Scientist: The target is a polyketide synthase from Actinomycetes, possibly just one domain of it. The site spans two helical stretches and their adjoining loops, and our binder is an antibody Fv.

Target sequence: MRYQALMVRRFDEADADAVAGVFADHDATGLPARLGVAQRTLFHYQGLYFHLVQSDVEFLPRLYDARNDALIQDIDAKLRGYLRPYRKNEPAMAQSQATSFYQWHA

Starting design: VH: QVQLVQSGAEVKKPGSSVKVSCKASGGNLSNLTFIWVRQAPGQGLEWMGRIDAYDDFTNYAQKFQGRVTITADKSTTTAYMELSSLRSEDTAVYYCARRHNSPAGMVIGDWGQGTLVTVSS VL: DIQMTQSPSTLSASVGDRVTITCRASQSIHNLLAWYQQKPGKAPKLLIYKTDNLESGVPSRFSGSGSGTEFTLTISSLQPDDFATYYCQQYFRVSLTFGQGTKLEIK

Modelled complex:
Amino acid sequence: MRYQALMVRRFDEADADAVAGVFADHDATGLPARLGVAQRTLFHYQGLYFHLVQSDVEFLPRLYDARNDALIQDIDAKLRGYLRPYRKNEPAMAQSQATSFYQWHA
Amino acid sequence: QVQLVQSGAEVKKPGSSVKVSCKASGGNLSNLTFIWVRQAPGQGLEWMGRIDAYDDFTNYAQKFQGRVTITADKSTTTAYMELSSLRSEDTAVYYCARRHNSPAGMVIGDWGQGTLVTVSS
Amino acid sequence: DIQMTQSPSTLSASVGDRVTITCRASQSIHNLLAWYQQKPGKAPKLLIYKTDNLESGVPSRFSGSGSGTEFTLTISSLQPDDFATYYCQQYFRVSLTFGQGTKLEIK
């Protein structure tokens, strides 16, 4: 995988099964694979939600280009009830992306 | 065990508002999620909304959006549900509840005793 | 919203009978389903969460099964204390929804 995108939010970890179910339904549509997603991994730790996407293409520009797709709108609406910004008044999805600052390959 | 004690029954006229309180005590209250559910006479259960007292994160049922306001006072471990523009069909027992302690999702664990709100002219 | 439909609406049974109550979701809720018992004049009480996990203190004669859109609550040998109304509830979506209830009457 050449590219990685990591998104960070807050959520109640008791909602992990519900969030996983929302993604499982979305991933079964085939749209993520068409956008170049090779692997999706969700982690949580102490109230933090980590969403790692691994791909051979840059995923976030493709996601932005697909922002008006009915399936993207649908999953976004479903997740809005669970996922919260890291800071209470912080706007916008784009501010949830972690910045890579080191990478190593064997 | 967490105990939930609600304010007393109320009789209201159509067009007015009601505010029901719910005080939580006992147990571990640091991550308290309050859930409001109502039950009209002889009818089933209807979810109204919830609040996480930690950060005031709220969700409301679409049916009540614009008429319901749920708030919490973390210092007194008390939640409030205010329903405005009351109609006769809002006559119901209003339950305050708490999310179950286990990491099982939004499963309702502890329930308050209920507050009867009667809306009549 | 995900609609939850229970059947039957009313069930009459005798002490010792095996009783089954069905709950159907309008779309998949995976296994994120709870069952509640409510006696007249009382608040509901949690029986089962995540389809088949028995809440502490609930008798083992109660069990749950199902997945996706079809779920059941079973009482293996009905006792007099089991006279109540039973509700299913999905918690897959933020907007929680309940079935309309099943009233269990003891003959």
């Amino acid at each position: 995988m050449r590219y990685q995108a990591l998104m960070v939010r807050r959520f109640d970890e008791a909602d992990a099964d519900a969030v996983a179910g929302v993604f499982a339904d979305h991933d079964a549509t085939g749209l993520p694979a068409r956008l170049g997603v090779a692997q999706r991994t969700l982690f949580h730790y102490q109230g933090l939600y980590f969403h790692l996407v691994q791909s051979d293409v840059e995923f976030l520009p493709r996601l932005y280009d697909a922002r008006n797709d009915a399936l993207i709108q649908d999953i976004d609406a479903k997740l809005r009830g669970y996922l919260r910004p890291y800071r209470k008044n912080e706007p916008a999805m784009a501010q949830s992306q972690a910045t890579s600052f080191y990478q190593w390959h064997a | 065990q967490v105990q939930l004690v609600q304010s007393g029954a109320e009789v209201k006229k159509p067009g007015s508002s009601v505010k029901v309180s719910c005080k939580a005590s006992g147990g571990n209250l640091s991550n308290l999620t309050f859930i409001w559910v109502r039950q009209a006479p002889g009818q089933g259960l209807e979810w109204m909304g919830r609040i996480d007292a930690y950060d005031d994160f709220t969700n409301y049922a679409q049916k009540f959006q614009g008429r319901v306001t749920i708030t919490a006072d973390k210092s007194t471990t008390t939640a409030y549900m205010e329903l405005s523009s009351l109609r006769s069909e809002d006559t119901a027992v209003y339950y305050c509840a708490r999310r179950h302690n286990s990491p099982a999702g939004m499963v309702i664990g502890d329930w308050g005793q209920g507050t009867l709100v009667t809306v009549s002219s | 919203d995900i609609q939850m439909t229970q059947s039957p609406s009313t069930l009459s049974a005798s002490v010792g009978d095996r009783v089954t109550i069905t709950c159907r979701a309008s779309q998949s809720i995976h296994n994120l389903l709870a069952w509640y018992q409510q006696k007249p004049g009382k608040a509901p009480k949690l029986l089962i969460y995540k389809t088949d996990n028995l809440e502490s203190g609930v008798p083992s004669r109660f069990s749950g099964s199902g997945s996706g859109t079809e779920f059941t609550l079973t009482i293996s040998s009905l006792q007099p204390d089991d006279f109540a109304t039973y509700y299913c509830q999905q918690y897959f979506r933020v907007s929680l929804t309940f079935g309309q209830g099943t009233k269990l009457e003891i003959k």

Colleague: The structures and binding outcomes here are all computed predictions, not experimental measurements. Numbering is sequential along each chain. HC and LC mark the antibody's heavy and light chains, and unmarked residues are the target's.

Scientist: What about HC Tyr54→Phe? That CDR-H2 tyrosine only grazes target Arg10.

Colleague: It ranks about the same, so the starting design remains the incumbent. The phenylalanine makes no steady contact, while HC Asp55 now rests against Arg84. The hydroxyl seems dispensable here.

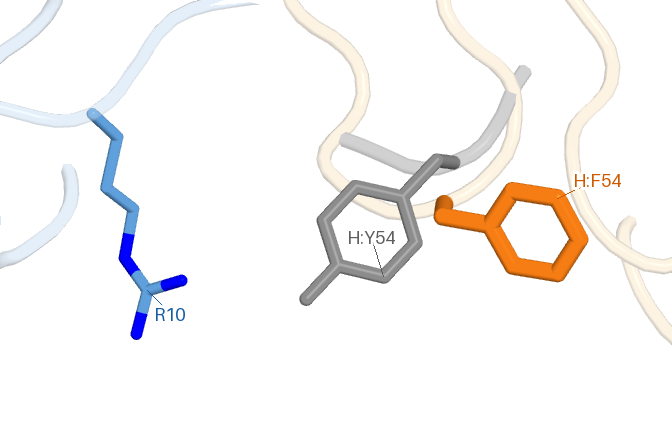
HC Tyr54→Phe beside Arg10, with the old side chain gray, the new one orange and target residues blue. Dashes in these pictures mark polar contacts in a single prediction; the discussion ignores those that don't recur across predictions.

Scientist: And HC Arg99→Leu + LC Phe92→Leu? The CDR-H3 arginine forms a salt bridge with Asp12. The CDR-L3 phenylalanine lies against Ala18, Gly21 and Val22, its backbone hydrogen-bonded to Tyr82.

Colleague: This variant ranks far lower, with no reliable placement on the target. Leucine cannot form the salt bridge, a plausible cause, but the pair doesn't separate the edits.

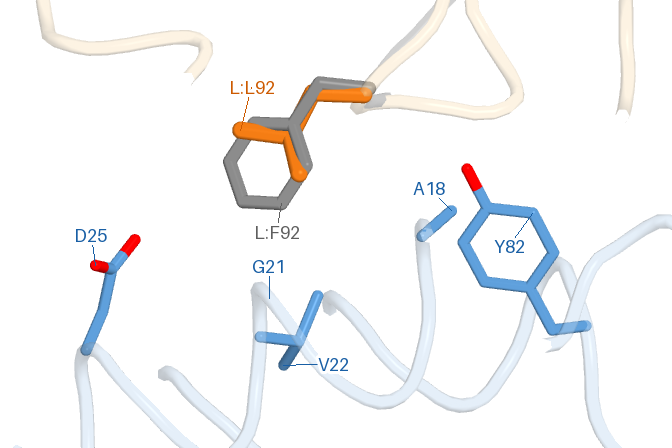
LC Phe92→Leu, overlaid on the incumbent's pose, near Ala18, Gly21, Val22 and Tyr82.

Scientist: How about HC Phe57→Tyr + LC Arg93→Thr? The CDR-H2 ring covers Gly81 and Arg84, and the CDR-L3 arginine leans on Lys78, positive against positive.

Colleague: They are predicted to be tolerated, and the incumbent stays. The tyrosine keeps those contacts and hydrogen-bonds to the Arg80 backbone, while the threonine leaves Lys78 and brushes Tyr82. An extra hydrogen bond need not bring a net gain.

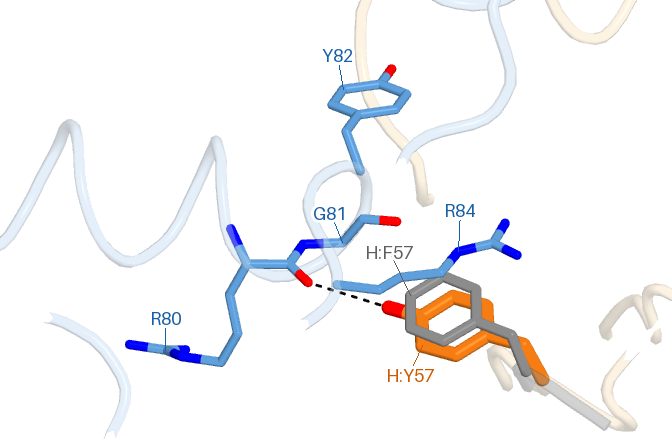
HC Phe57→Tyr with Arg80, Gly81, Tyr82 and Arg84.

Scientist: Take HC Tyr54→Asp + LC Lys50→Tyr. The tyrosine skims Arg10, and the CDR-L2 lysine pairs with Asp17.

Colleague: That is a poorer predicted binder. HC Asp54 finds no steady partner, and LC Tyr50 touches and hydrogen-bonds to Asp17 without balancing its charge. Losing the salt bridge may hurt, as may adding an acid near an acidic surface.

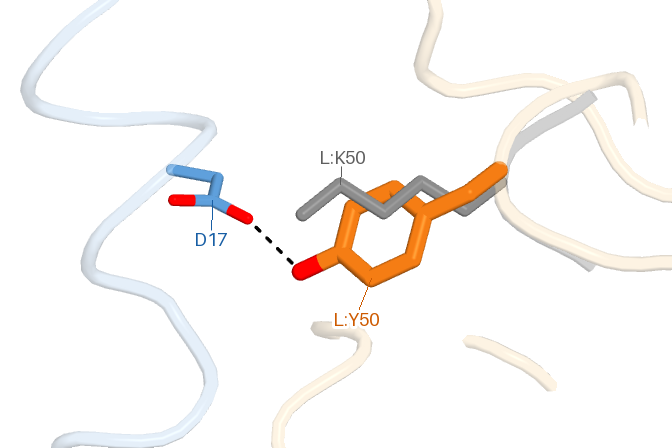
LC Lys50→Tyr beside Asp17.

Scientist: What does HC Arg99→Val do alone, replacing the partner of Asp12?

Colleague: It is predicted to be severely damaging, and no dependable pose emerges. This edit is isolated, so the arginine matters, probably because a short, neutral side chain can neither reach nor neutralize Asp12.

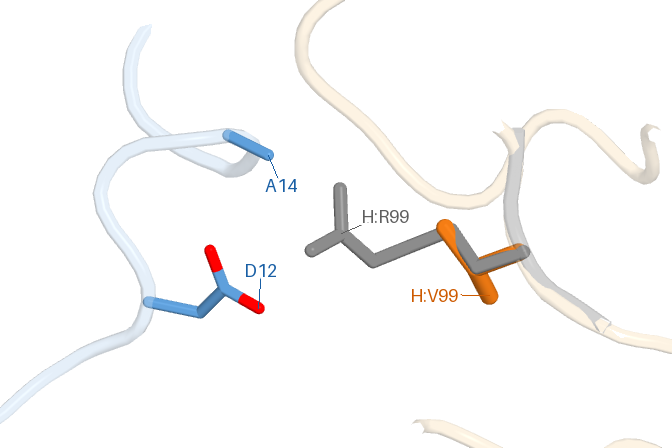
HC Arg99→Val, overlaid on the incumbent's pose, with Asp12 and Ala14.

Scientist: And LC Asp52→Ser + LC Phe92→His? The CDR-L2 aspartate has no steady contact, and the ring sits on Ala18, Gly21 and Val22.

Colleague: The pair ranks lower. The serine also stays clear of the target. The histidine keeps Gly21, Val22 and the backbone bond to Tyr82, but trades Ala18 for a hydrogen bond to Asp25. A polar ring may suit this nonpolar patch less, though the serine could contribute.

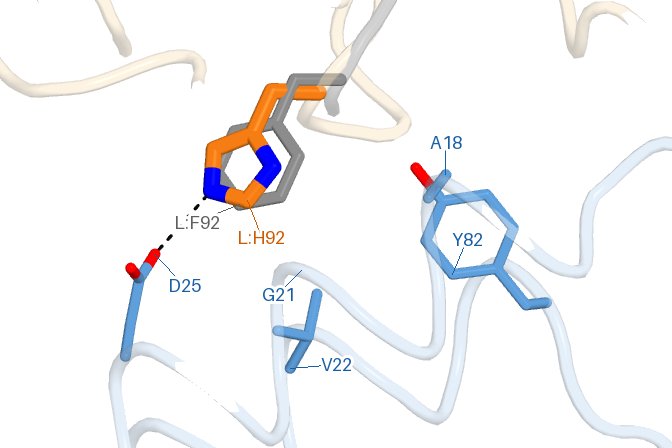
LC Phe92→His among Ala18, Gly21, Val22, Asp25 and Tyr82.

Scientist: Consider HC Asp52→Glu + HC Met106→Lys. The CDR-H2 aspartate bridges to Arg84 but lies close to acidic Asp12. The CDR-H3 methionine hardly reaches Asp15.

Colleague: Predicted binding is essentially unchanged, so neither is kept. The lysine forms salt bridges with Asp12 and Asp15, while the glutamate crowds both acids and loses Arg84. These effects may cancel. HC Arg50 also leaves Arg84 and hydrogen-bonds to the Gly81 backbone.

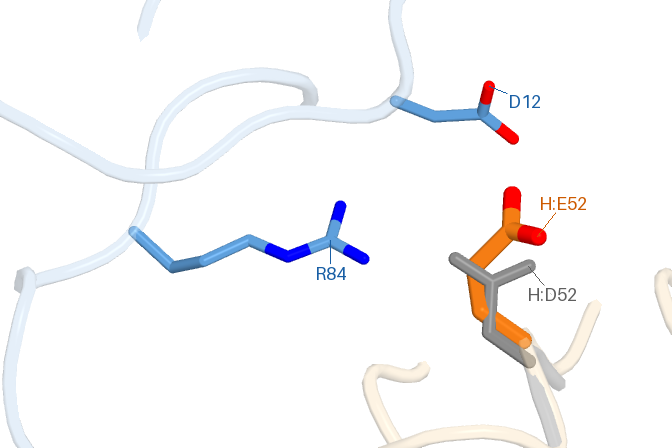
HC Asp52→Glu with Asp12 and Arg84.

Scientist: What of HC Gly105→Arg + LC Val94→Thr? The CDR-H3 glycine bonds backbone to backbone with Ala14. The CDR-L3 valine touches Gly81 and Tyr82, with a backbone hydrogen bond to the latter.

Colleague: They are predicted to weaken binding greatly. The threonine preserves the valine's contacts, but the arginine loses the bond and merely grazes Ala14. I suspect that close approach leaves no room for a large side chain, though neither edit is isolated.

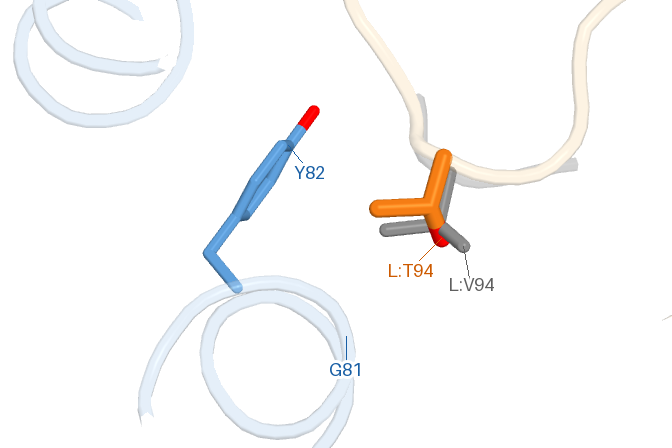
LC Val94→Thr against Gly81 and Tyr82.

Scientist: How does LC Tyr91→Arg + LC Arg93→His fare? In CDR-L3, the tyrosine lightly touches Ala18 and Tyr82, and the arginine abuts Lys78.

Colleague: It ranks level with the incumbent, which stays. LC Arg91 hydrogen-bonds to the Ala14 backbone, while the histidine only skims Lys78 and Tyr82. Both positions seem to allow some variety.

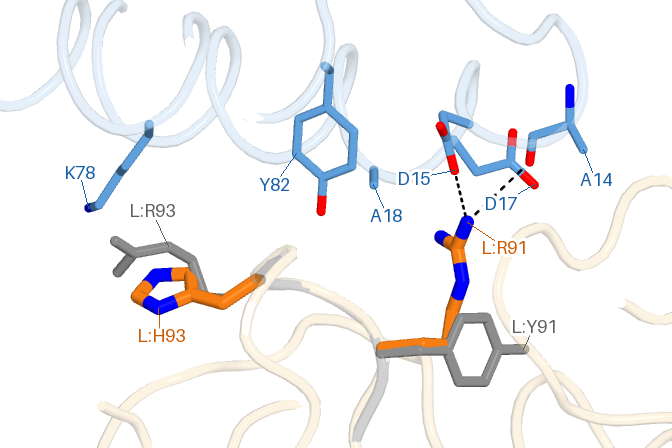
LC Tyr91→Arg + LC Arg93→His near Ala14, Ala18, Lys78 and Tyr82.

Scientist: And HC Arg99→Gln + HC Gly105→Leu, at the salt bridge to Asp12 and the backbone bond to Ala14?

Colleague: This variant ranks far lower and has no trustworthy pose. Glutamine is polar but uncharged, and leucine adds bulk. Either could suffice, judging by the earlier variants at these positions.

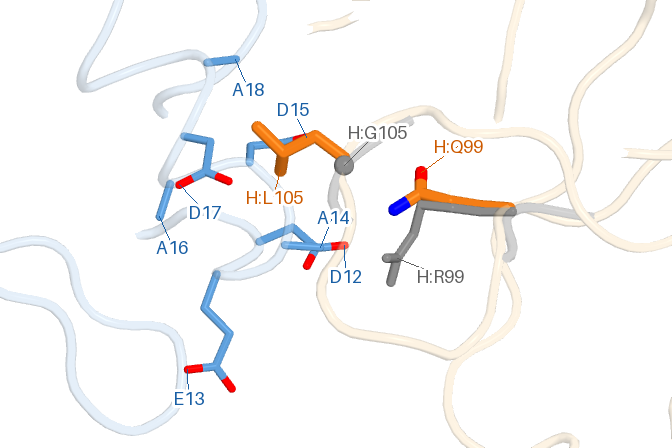
HC Arg99→Gln + HC Gly105→Leu, overlaid on the incumbent's pose, along Asp12 to Ala18.

Scientist: What about HC Phe57→Glu + LC Arg93→Phe, changing the ring over Gly81 and Arg84 and the neighbor of Lys78?

Colleague: The result is a poorer predicted binder. The glutamate touches Arg84 without a salt bridge and loses Gly81, while the new phenylalanine just brushes Lys78 and Tyr82. HC Asp52 also moves away from Asp12. The lost aromatic cover may be the cost, since glycine leaves an exposed backbone that suits a flat ring.

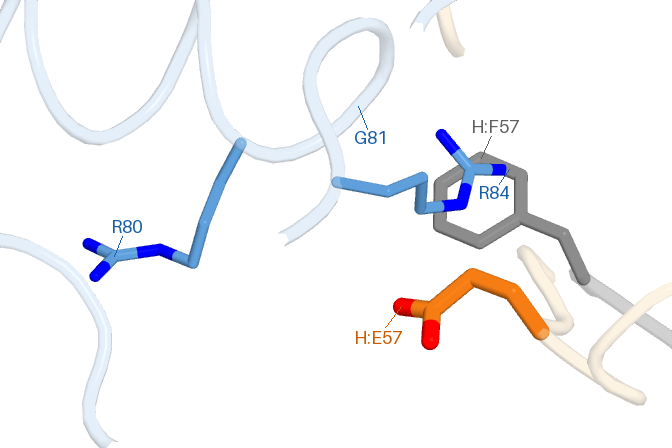
HC Phe57→Glu with Arg80, Gly81 and Arg84.

Scientist: Take HC Pro103→Gly. That CDR-H3 proline has only a glancing contact with Ala14.

Colleague: It is predicted to be advantageous and becomes the incumbent. The glycine's contact is just as faint, although HC Tyr54 gains a hydrogen bond to Asp12. A more flexible loop may settle better, but the local contacts don't explain the gain.

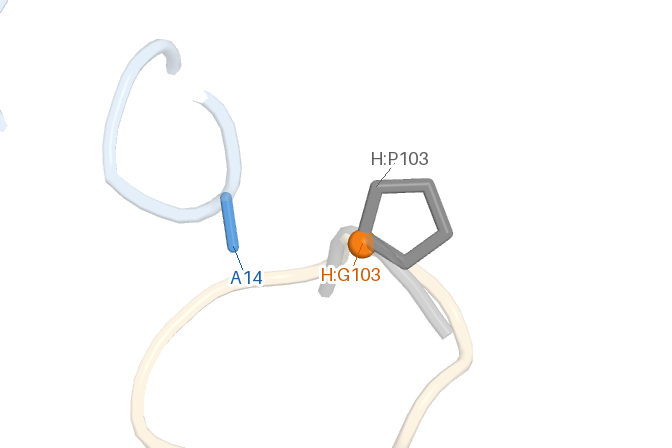
HC Pro103→Gly near Ala14.

Scientist: And LC Tyr91→Asn, where the ring grazes Ala18 and Tyr82?

Colleague: The edit is predicted to be tolerated, but isn't kept. Asparagine makes the same light contacts, so the ring appears unnecessary. A salt bridge that the incumbent's HC Arg99 makes with Asp15 disappears, without evident cost.

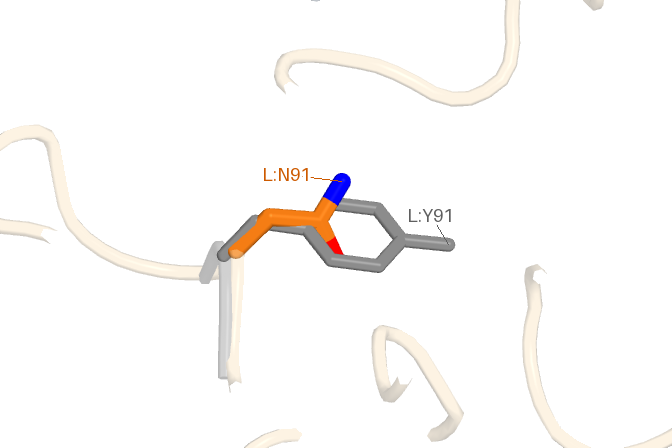
LC Tyr91→Asn, with no target residue close enough to draw.

Scientist: How about HC Thr33→Val + LC Arg93→Leu? The CDR-H1 threonine scarcely meets Asp12, and the arginine still presses against Lys78.

Colleague: This variant ranks higher and takes over as incumbent. The valine stays marginal, while the leucine keeps the Lys78 contact without the repulsion. That may help, since threonine, histidine and phenylalanine there all largely lost that contact, but the edits come together.

Elsewhere, HC Arg50 bonds to the Gly81 backbone, and HC Asp52 and HC Asp55 settle against Arg84. The links from HC Tyr54 to Asp12 and HC Arg99 to Asp15 go.

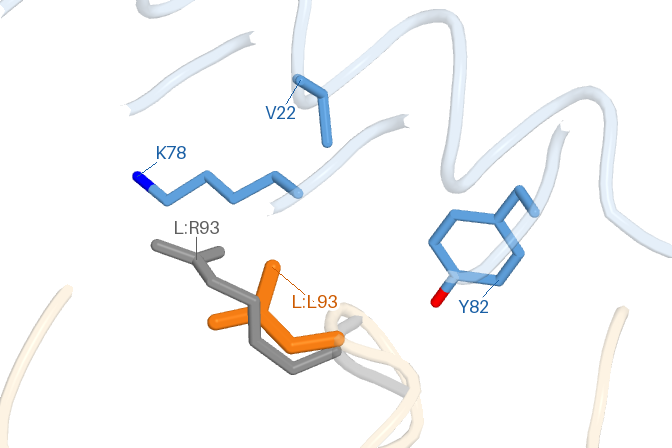
LC Arg93→Leu with Val22, Lys78 and Tyr82.

Scientist: Consider HC Asp52→Ile + HC Asp55→Ile. Both aspartates form salt bridges with Arg84, and the first also sits near Asp12.

Colleague: The pair is predicted to be highly damaging, leaving the pose uncertain. Arg84 loses both acidic partners, and nonpolar side chains probably suit these charged surroundings badly. The earlier glutamate variant lost just one bridge without a net penalty.

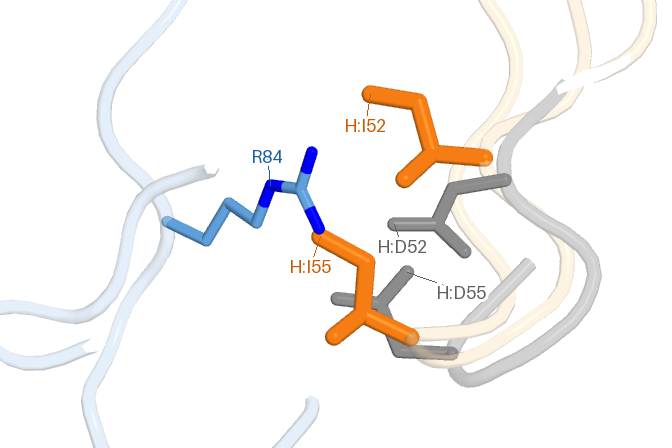
HC Asp52→Ile + HC Asp55→Ile, overlaid on the incumbent's pose, beside Arg84.

Scientist: What of LC His30→Ser + LC Phe92→Arg? The CDR-L1 histidine rests on Gly21 and hydrogen-bonds to its backbone and to Asp25. The phenylalanine now covers Gly21 and Val22.

Colleague: That is a much poorer predicted binder. The serine has no steady contact. The arginine takes over the Gly21 hydrogen bond and forms a salt bridge with Asp25, but abandons Val22. HC Asp52 also loosens against Arg84, and LC Leu93 leaves Lys78. The new polar bonds apparently cannot replace the lost fit.

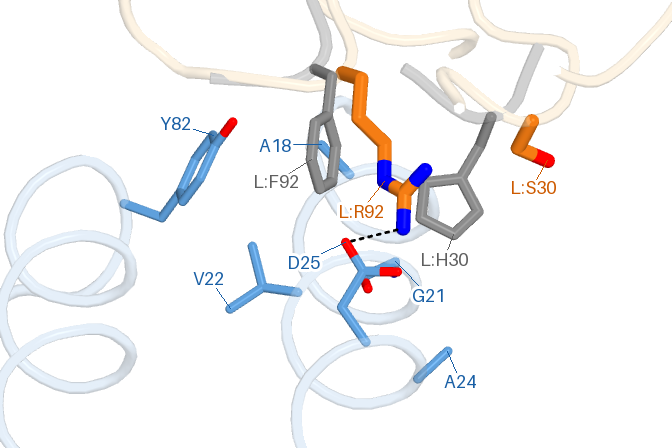
LC His30→Ser + LC Phe92→Arg near Gly21, Val22, Asp25 and Tyr82.

Scientist: And HC Asp52→Asn + LC Phe92→Leu? The aspartate lies between Arg84 and Asp12, and the ring is on Gly21 and Val22.

Colleague: Together they are predicted to strengthen binding, giving a new incumbent. The asparagine gives up Arg84 but turns the repulsion with Asp12 into a hydrogen bond. The leucine covers Ala18, Gly21 and Val22 and keeps the backbone bond to Tyr82. LC His30 closes in on Asp25, while HC Asp55 sits less snugly on Arg84 and HC Asp56 loses a salt bridge to Lys88.

Either edit could supply the gain. The leucine's fit here also suggests that its earlier pairing suffered from losing HC Arg99.

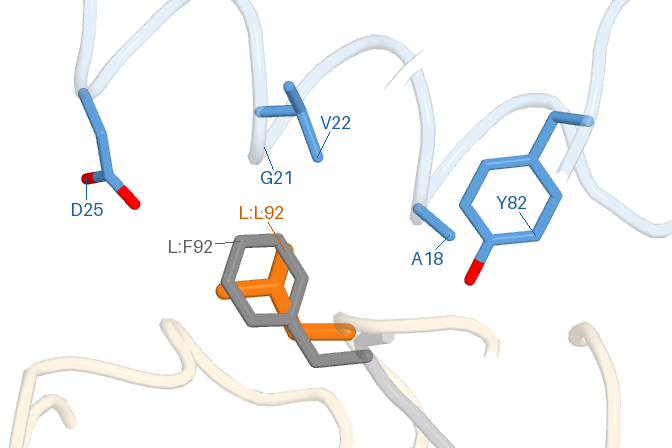
LC Phe92→Leu among Ala18, Gly21, Val22 and Tyr82.

Scientist: What does the reversion HC Val33→Thr do? The valine only brushes Asp12.

Colleague: It ranks about the same, so the valine stays. The threonine is equally marginal, HC Arg99 regains Asp15, and LC His30 eases off Asp25. This points to LC Leu93 as the source of that pair's earlier gain, although the background has since changed.

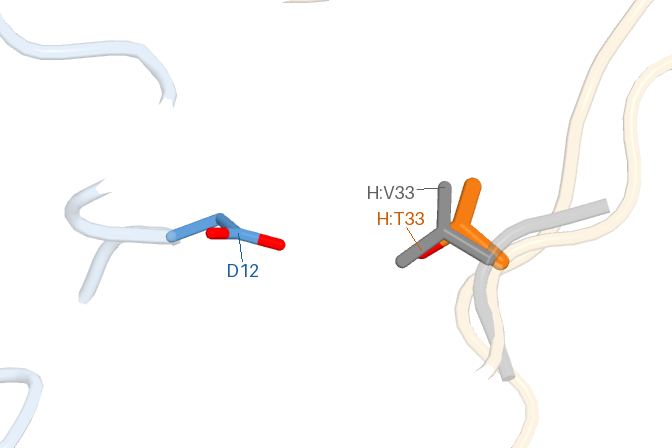
HC Val33→Thr near Asp12.

Scientist: Which design is best overall?

Colleague: The one carrying HC Thr33→Val + HC Asp52→Asn + HC Pro103→Gly + LC Phe92→Leu + LC Arg93→Leu. It ranks far higher than the start, with a confidently predicted interface.

Final design: VH: QVQLVQSGAEVKKPGSSVKVSCKASGGNLSNLVFIWVRQAPGQGLEWMGRINAYDDFTNYAQKFQGRVTITADKSTTTAYMELSSLRSEDTAVYYCARRHNSGAGMVIGDWGQGTLVTVSS VL: DIQMTQSPSTLSASVGDRVTITCRASQSIHNLLAWYQQKPGKAPKLLIYKTDNLESGVPSRFSGSGSGTEFTLTISSLQPDDFATYYCQQYLLVSLTFGQGTKLEIK

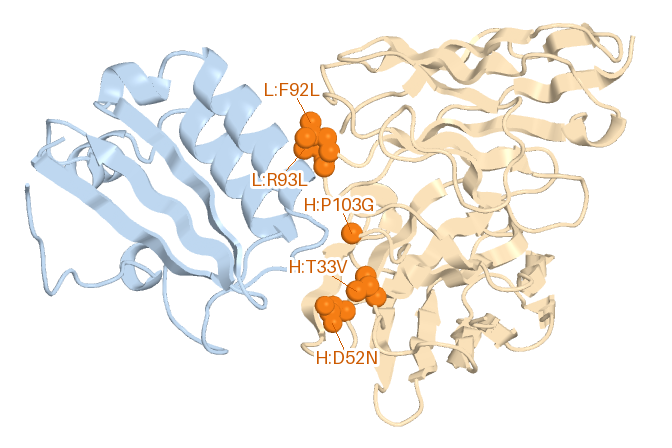
The final complex, with the target pale blue, the binder pale orange and side chains that differ from the start as orange spheres.

Scientist: So what does this target want from a binder?

Colleague: The predictions favor positive charges facing its acids: HC Arg99 at Asp12 most clearly, with LC Lys50 at Asp17 and HC Arg50 at Asp15. They favor neutral, polar HC Asn52 beside Asp12, with HC Asp55 left to pair with Arg84. In CDR-H3, they favor glycine at HC 103 and at HC 105, where the backbone meets Ala14.

On the helices, they favor close packing: an aromatic at HC 57 over Gly81, LC His30 at Gly21 and Asp25, and LC Leu32 against Asp17 and Ala18. LC Leu92, LC Leu93 and LC Val94 form a nonpolar run across Val22, Lys78 and Tyr82.

Much of this rests on paired edits or retained contacts. With that caution, the predictions argue against neutralizing HC 99, enlarging HC 105, making both HC 52 and HC 55 nonpolar, or trading close packing at HC 57 or LC 92 for polar side chains.